# Nanobody swaps at an acidic and aromatic site on an OsmC-like protein

The site on this OsmC-like protein from Lachnospiraceae posed a mixed chemical problem. Its strands and loops placed aromatic rings, which favor burial, beside carboxylates, which are costly to strip of water without a polar partner. The binder, a nanobody (VHH), had to accommodate both.

Target sequence: MESHEYEMHHQDLRYRGIVRQDGQVQVYMQNHCIDSSKEMEFDSKKDTDTSVNLFCAGLLSGILHGICSFMKKEGNPLEDVEAKARVVLDHPLSYLGVKGYEETPRISKITIDLYFYSFLEEEEAIERCKEALKKNILYQTILPAVEIELRYHSSL

Starting nanobody: EVQLVESGGGLVQPGGSLRLSCAASGFTFSSYIMSWVRQAPGKGLEWIGRISLDGKERYNPSLKSLVTISRDNSKNTLYLQMNSLRAEDTATYYCARPVSPSQGGFDIWGQGTTVTVSS

Structure prediction before any mutation:
């Protein structure tokens, strides 16, 4: 009885995290596993699935999927959609453990430039994209905590 | 080799109609949004409109009543139908393939076909 009412208003998602002996973290869903590294490196030759990279990739993917799905359902699909994201991470030296740096590291700002072709007029396309964001889970979750700005570019 | 070749231009009287064709080769035409652009003598480029993969169209608002874009993916051909032509529609007409929304512009152009509207 109680669980029935709970399920009318909530959906639970469950994950299992395991720390391996080599220090890598694995996160399991029911039938899938993601490997994650906590290391943030300044060497551009290393391309790793850090926790920050996984978070930002998930956010960007969720925003793109949500906007594109909403527009398609309204009969106004966006075409050739691209996005570029800039993420500002504060206090990276504190994150890296450099002595004398005690500030709390965090993401403070996210800017997403969204590029697309649309068959709507530019102002209408933008308004409908903003409507799509009202029900975007990840966008709405981080909006109270992080400055996030979408810039819309309806190309000719 | 990637090519776009326009045809169908010529001399037409005011009020007349003309259909331009653009033959595409060297790329998968059916996978690209395609555009028409024109340039009147001594003027800058003016975007006419575009057509999506499945035939949805968008036009420059100032030209919307004069033009219709279509495509035939089985023939790798883009079309521009022009009606009620005026002297100010005298221009070289190009078909073009857009690069991407983020970069803008066109990476492949045809040589153009000239339309002259004159009494």

All structures and binding outcomes here were computed rather than measured. Residues are numbered sequentially along each chain, not by an antibody scheme. Each design was compared with the reference, meaning the best design up to that point.

## 1. Arg58→Lys

In the starting nanobody, Arg58 of CDR2 lay against target Phe119 and formed a salt bridge with target Glu121. The predicted outcome of the swap to lysine was a gain in binding, and this design became the reference.

Lys58 hydrogen-bonded to the backbone of target Leu120 instead, while binder Ser52 lost contact with target Phe119. The shorter side chain may have fitted this loop's backbone better.

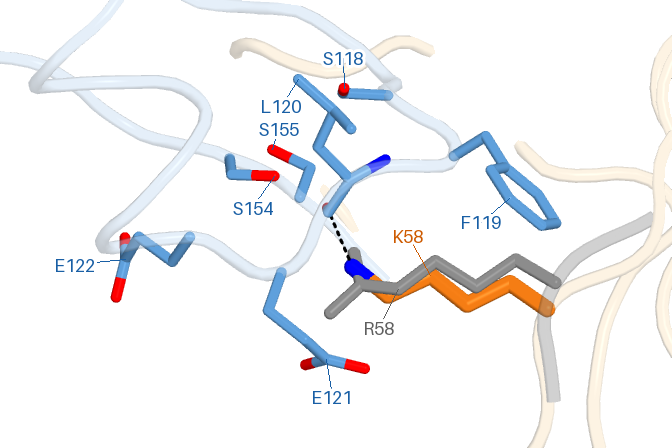
Arg58→Lys, with the old side chain in gray, the new one in orange, and target residues including Phe119, Leu120 and Glu121 in blue. Dashes in these pictures mark polar contacts in a single prediction; the discussion ignores those that don't recur across predictions.

## 2. Ser100→Tyr

Ser100 of CDR3 only grazed target Glu82 and Tyr117. With tyrosine there, computed binding weakened, and the reference stood.

Tyr100 rested against target Asp80 and Glu82, and binder Val99 gained a backbone hydrogen bond to target Tyr117. Covering carboxylates with a ring may have cost more than the added contacts returned.

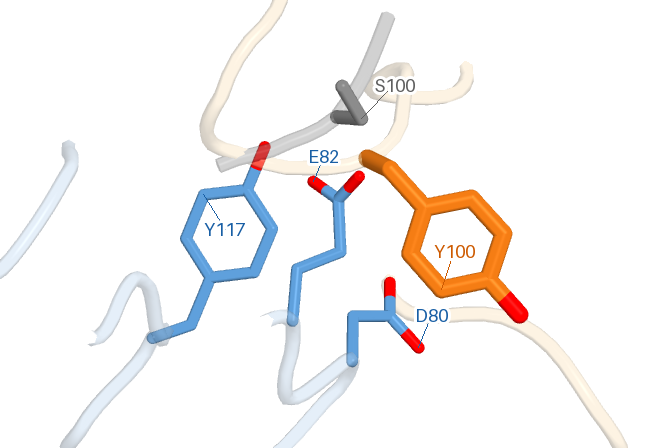
Ser100→Tyr beside target Asp80, Glu82 and Tyr117.

## 3. Leu53→Tyr

Leu53 of CDR2 scarcely reached target Glu79. The tyrosine variant was predicted to bind more tightly than the reference, and the swap was carried forward.

Tyr53 packed against target Glu79. Its greater reach and polar tip probably suited this acidic loop better than leucine's hydrocarbon did.

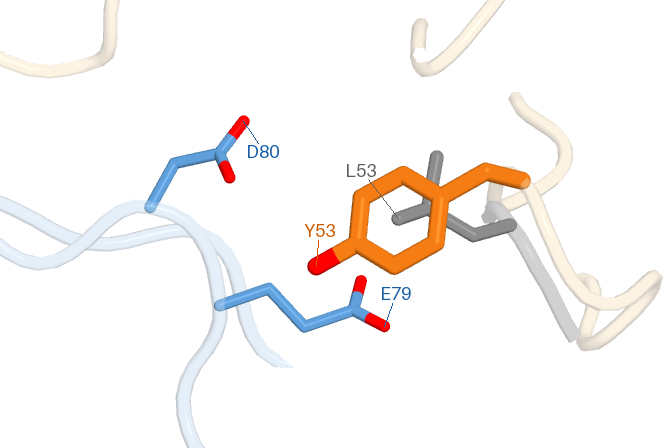
Leu53→Tyr with target Glu79 and Asp80.

## 4. Tyr53→Lys

Binder Tyr53, which leaned on target Glu79, was replaced by lysine. Following the swap, the modelled complex was about equally stable, so tyrosine stayed.

Lys53 formed a salt bridge with target Asp80, apparently an even exchange for the ring's packing.

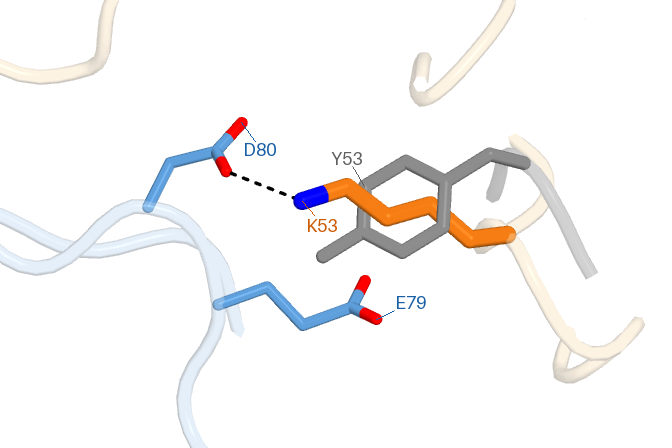
Tyr53→Lys near target Glu79 and Asp80.

## 5. Glu57→Ile/Phe106→Tyr

Glu57 of CDR2 brushed target Phe119, and Phe106 of CDR3 had no lasting target contact. The predicted effect of the paired swaps was a tighter hold on the target, and both entered the reference.

Neither new side chain engaged the target more than its predecessor. Elsewhere, binder Lys58 gained a salt bridge with target Glu121, and binder Lys56 lost a hydrogen bond to the backbone of target Gly75. Removing a negative charge near an acidic surface may have helped, but neither swap was tested alone.

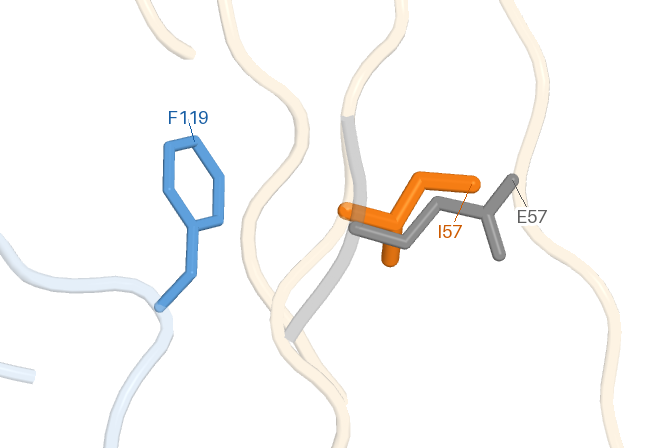
Glu57→Ile beside target Phe119.

## 6. Lys56→Arg

Lys56 of CDR2 lay against target Phe119. The arginine variant was expected to bind about as well as the reference, which kept its lysine.

Arg56 preserved that packing and hydrogen-bonded to target Asn76 and the backbone of target Gly75. These bonds brought no evident advantage, suggesting that the shared positive charge mattered more.

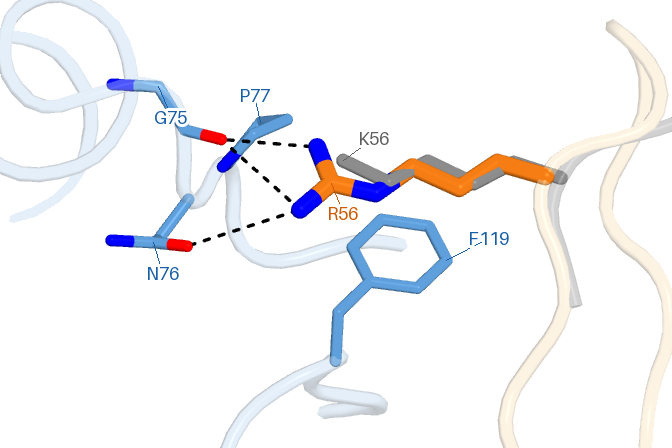
Lys56→Arg with target Gly75, Asn76, Pro77 and Phe119.

## 7. Tyr53→Asn

In the current reference, binder Tyr53 hydrogen-bonded to target Asp80. The computed outcome of the swap to asparagine was a loss of binding, and tyrosine was retained.

Asn53 made no persistent contact with the target. Like leucine, it was probably too short to engage the acidic loop that tyrosine and lysine both reached.

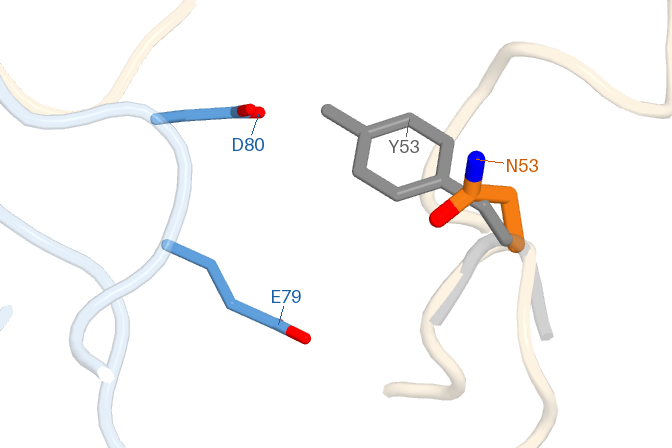
Tyr53→Asn with target Glu79 and Asp80.

## 8. Ser52→Thr/Ser102→Thr

Ser52 of CDR2 hydrogen-bonded to target Glu79 and touched target Phe119. Ser102 of CDR3 made backbone and side-chain hydrogen bonds to target Glu82 and sat against both it and target Tyr115. With two threonines, predicted binding weakened greatly, and the pair was dropped.

The variant could not be placed reliably on the target, so its contacts were unknown. An added methyl group may have crowded either position or both.

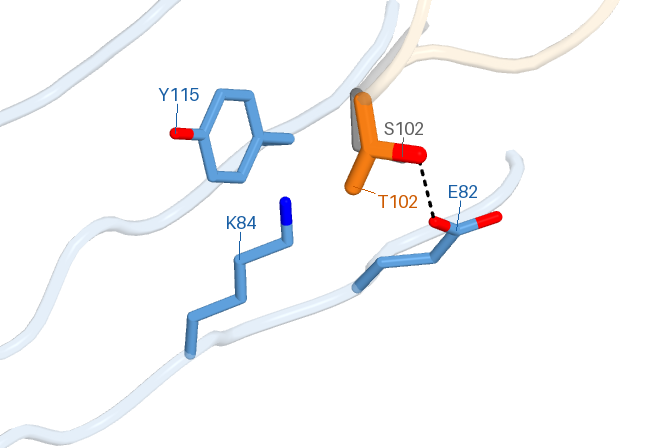
Ser102→Thr with target Glu82, Lys84 and Tyr115.

## 9. Ile33→Val/Ser52→Ile

Ile33 of CDR1 rested on target Tyr117, while binder Ser52 contacted target Glu79 and Phe119. This variant was predicted to bind far less tightly than the reference and was set aside.

Val33 still met target Tyr117, and Ile52 touched both of serine's partners but could not hydrogen-bond to Glu79. Binder Lys58 lost its salt bridge and binder Ser102 its backbone bond, although a like-charge approach between binder Asp54 and target Glu79 also disappeared. As in design 8, extra bulk at position 52 was a plausible cause that was not isolated.

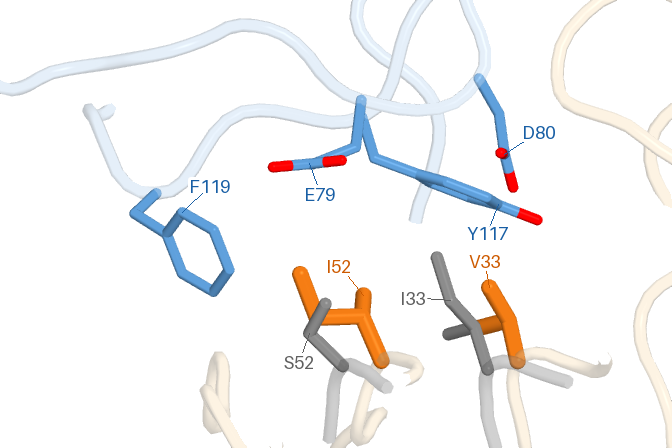
Ile33→Val/Ser52→Ile with target Glu79, Asp80, Tyr117 and Phe119.

## 10. Ile33→Arg/Ser100→His

Binder Ile33 packed against target Tyr117, and binder Ser100 lightly touched that ring and target Glu82. Following the two swaps, the modelled complex was much less stable, and neither was kept.

Arg33 retained the ring contact and formed salt bridges with target Glu79 and Asp80. His100 lay against target Asp80 and Glu82, bonding to the former's backbone. Despite further gains elsewhere, the binder lost Tyr53's hydrogen bond, Lys58's salt bridge and Ser102's backbone bond. The larger residues may have made their contacts at the expense of a better existing network.

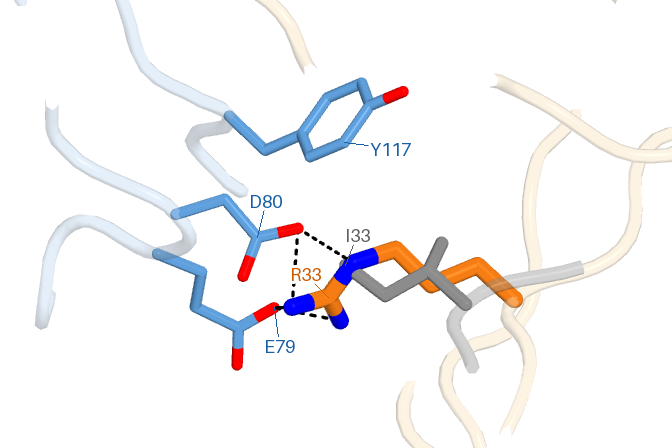
Ile33→Arg near target Glu79, Asp80 and Tyr117.

## 11. Pro101→Phe

Pro101 of CDR3 nestled among target Asp80, Tyr115, Phe116 and Tyr117, with a backbone hydrogen bond to target Ser155. The predicted effect of phenylalanine was a far looser hold, so proline remained.

No dependable bound arrangement emerged. The large ring probably overfilled the space, and losing proline's rigidity may also have unsettled the loop.

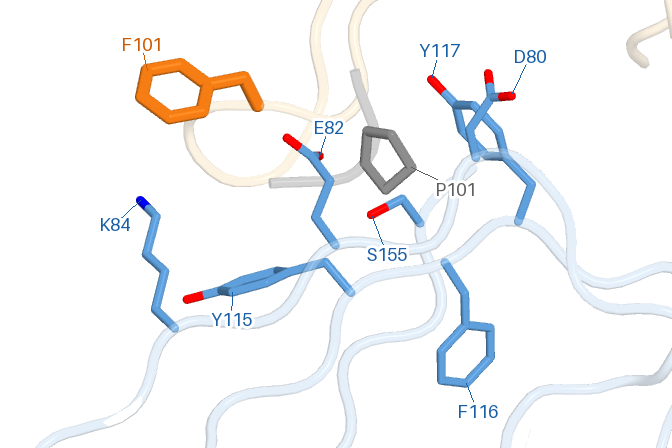
Pro101→Phe laid onto the earlier design's pose, with target residues including Asp80, Tyr115, Phe116, Tyr117 and Ser155.

## 12. Arg50→Gly/Ser100→Arg

Arg50 of CDR2 lay against target Tyr117 and Leu156 and hydrogen-bonded to the target backbone at Ser118 and Ser155. Binder Ser100 only skimmed target Glu82 and Tyr117. The double variant was expected to bind much less avidly than the reference and was discarded.

Gly50 made only glancing contact with target Phe119, and binder Ser52 and Tyr53 lost their hydrogen bonds. Arg100 paired with target Glu82 and bonded to the target backbone at Asp80 and Val81, while binder Ile33 and Lys56 added contacts. Losing Arg50 may have outweighed these gains, though design 2 suggested that bulk at position 100 could also hurt.

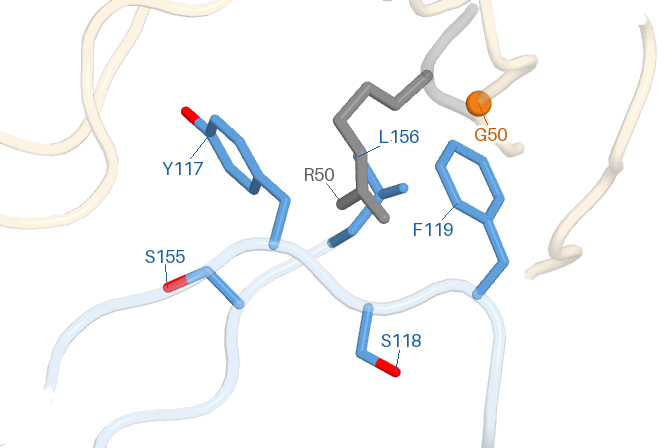
Arg50→Gly with target Tyr117, Ser118, Phe119, Ser155 and Leu156.

## 13. Arg50→Phe/Lys58→Val

Binder Arg50 linked target Tyr117 and Ser118 with the target's C-terminal residues, while binder Lys58 engaged target Phe119, Leu120 and Glu121. The computed outcome of replacing both was a large loss of binding, leaving the reference unchanged.

The variant's position on the target was too uncertain to assign contacts. Removing two positive, hydrogen-bonding side chains was a likely cause, but their shares could not be separated.

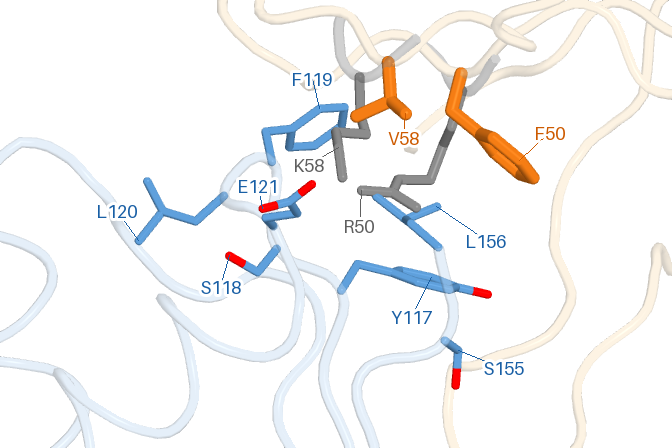
Arg50→Phe/Lys58→Val with target Tyr117 through Glu121, Ser155 and Leu156.

## 14. Lys58→Gly

Binder Lys58 touched target Phe119, bonded to the backbone of target Leu120 and paired with target Glu121. With glycine, predicted binding weakened, and lysine was kept.

Gly58 hardly reached target Phe119, and binder Pro61 came against target Glu121. That contact apparently could not replace lysine's reach and charge.

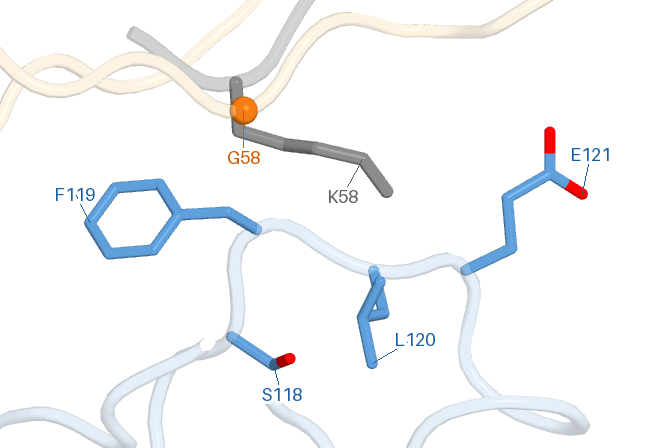
Lys58→Gly beside target Ser118, Phe119, Leu120 and Glu121.

## 15. Lys56→Asp

Binder Lys56 rested on target Phe119. The aspartate variant was predicted to bind far less tightly than the reference and was not carried forward.

Asp56 still touched that ring, but binder Lys58 lost its salt bridge with target Glu121. Since arginine was tolerated here, charge reversal near an acidic surface was the likeliest explanation.

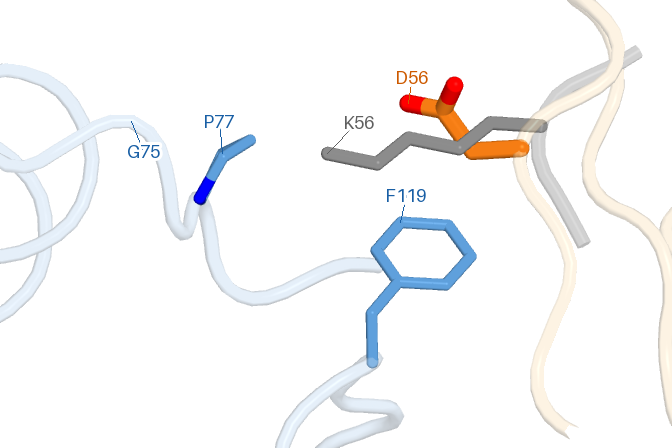
Lys56→Asp with target Gly75, Pro77 and Phe119.

## What the predictions favored

Design 5 was the best overall, with far better predicted binding than the start. It carried Leu53→Tyr/Glu57→Ile/Arg58→Lys/Phe106→Tyr, and its interface was modelled with confidence.

Final nanobody: EVQLVESGGGLVQPGGSLRLSCAASGFTFSSYIMSWVRQAPGKGLEWIGRISYDGKIKYNPSLKSLVTISRDNSKNTLYLQMNSLRAEDTATYYCARPVSPSQGGYDIWGQGTTVTVSS

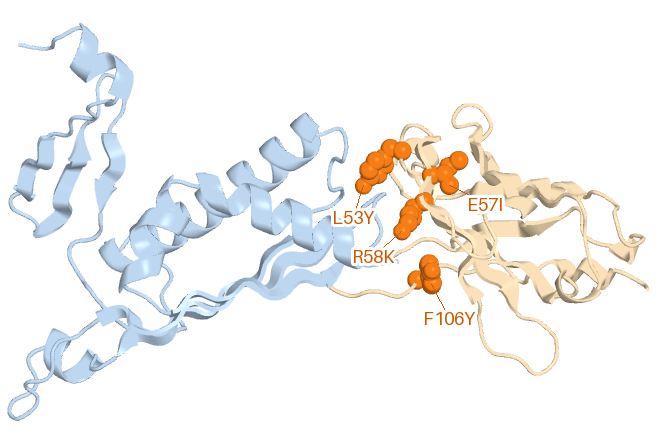
The whole final complex, with the target in pale blue, the binder in pale orange and side chains that differ from the start as orange spheres.

The modelled interface centered on binder Arg50, Pro101 and Ile33 around target Tyr117, with framework Trp47 against target Leu156. Binder Ser52 and Ser102 supplied compact hydrogen-bond donors to target Glu79 and Glu82. Around this core, the predictions favored a long side chain with a polar tip at binder position 53, a positive charge at 56, and lysine over arginine or glycine at 58. Binder Ile57 and Tyr106 were supported only as a pair.

The predictions argued against an acid at binder position 56 and a bulky ring at 100 or 101. On the less direct evidence of paired swaps, they also disfavored enlarging Ser52 or Ser102 and replacing Ile33 or Arg50, even when the variant made new salt bridges.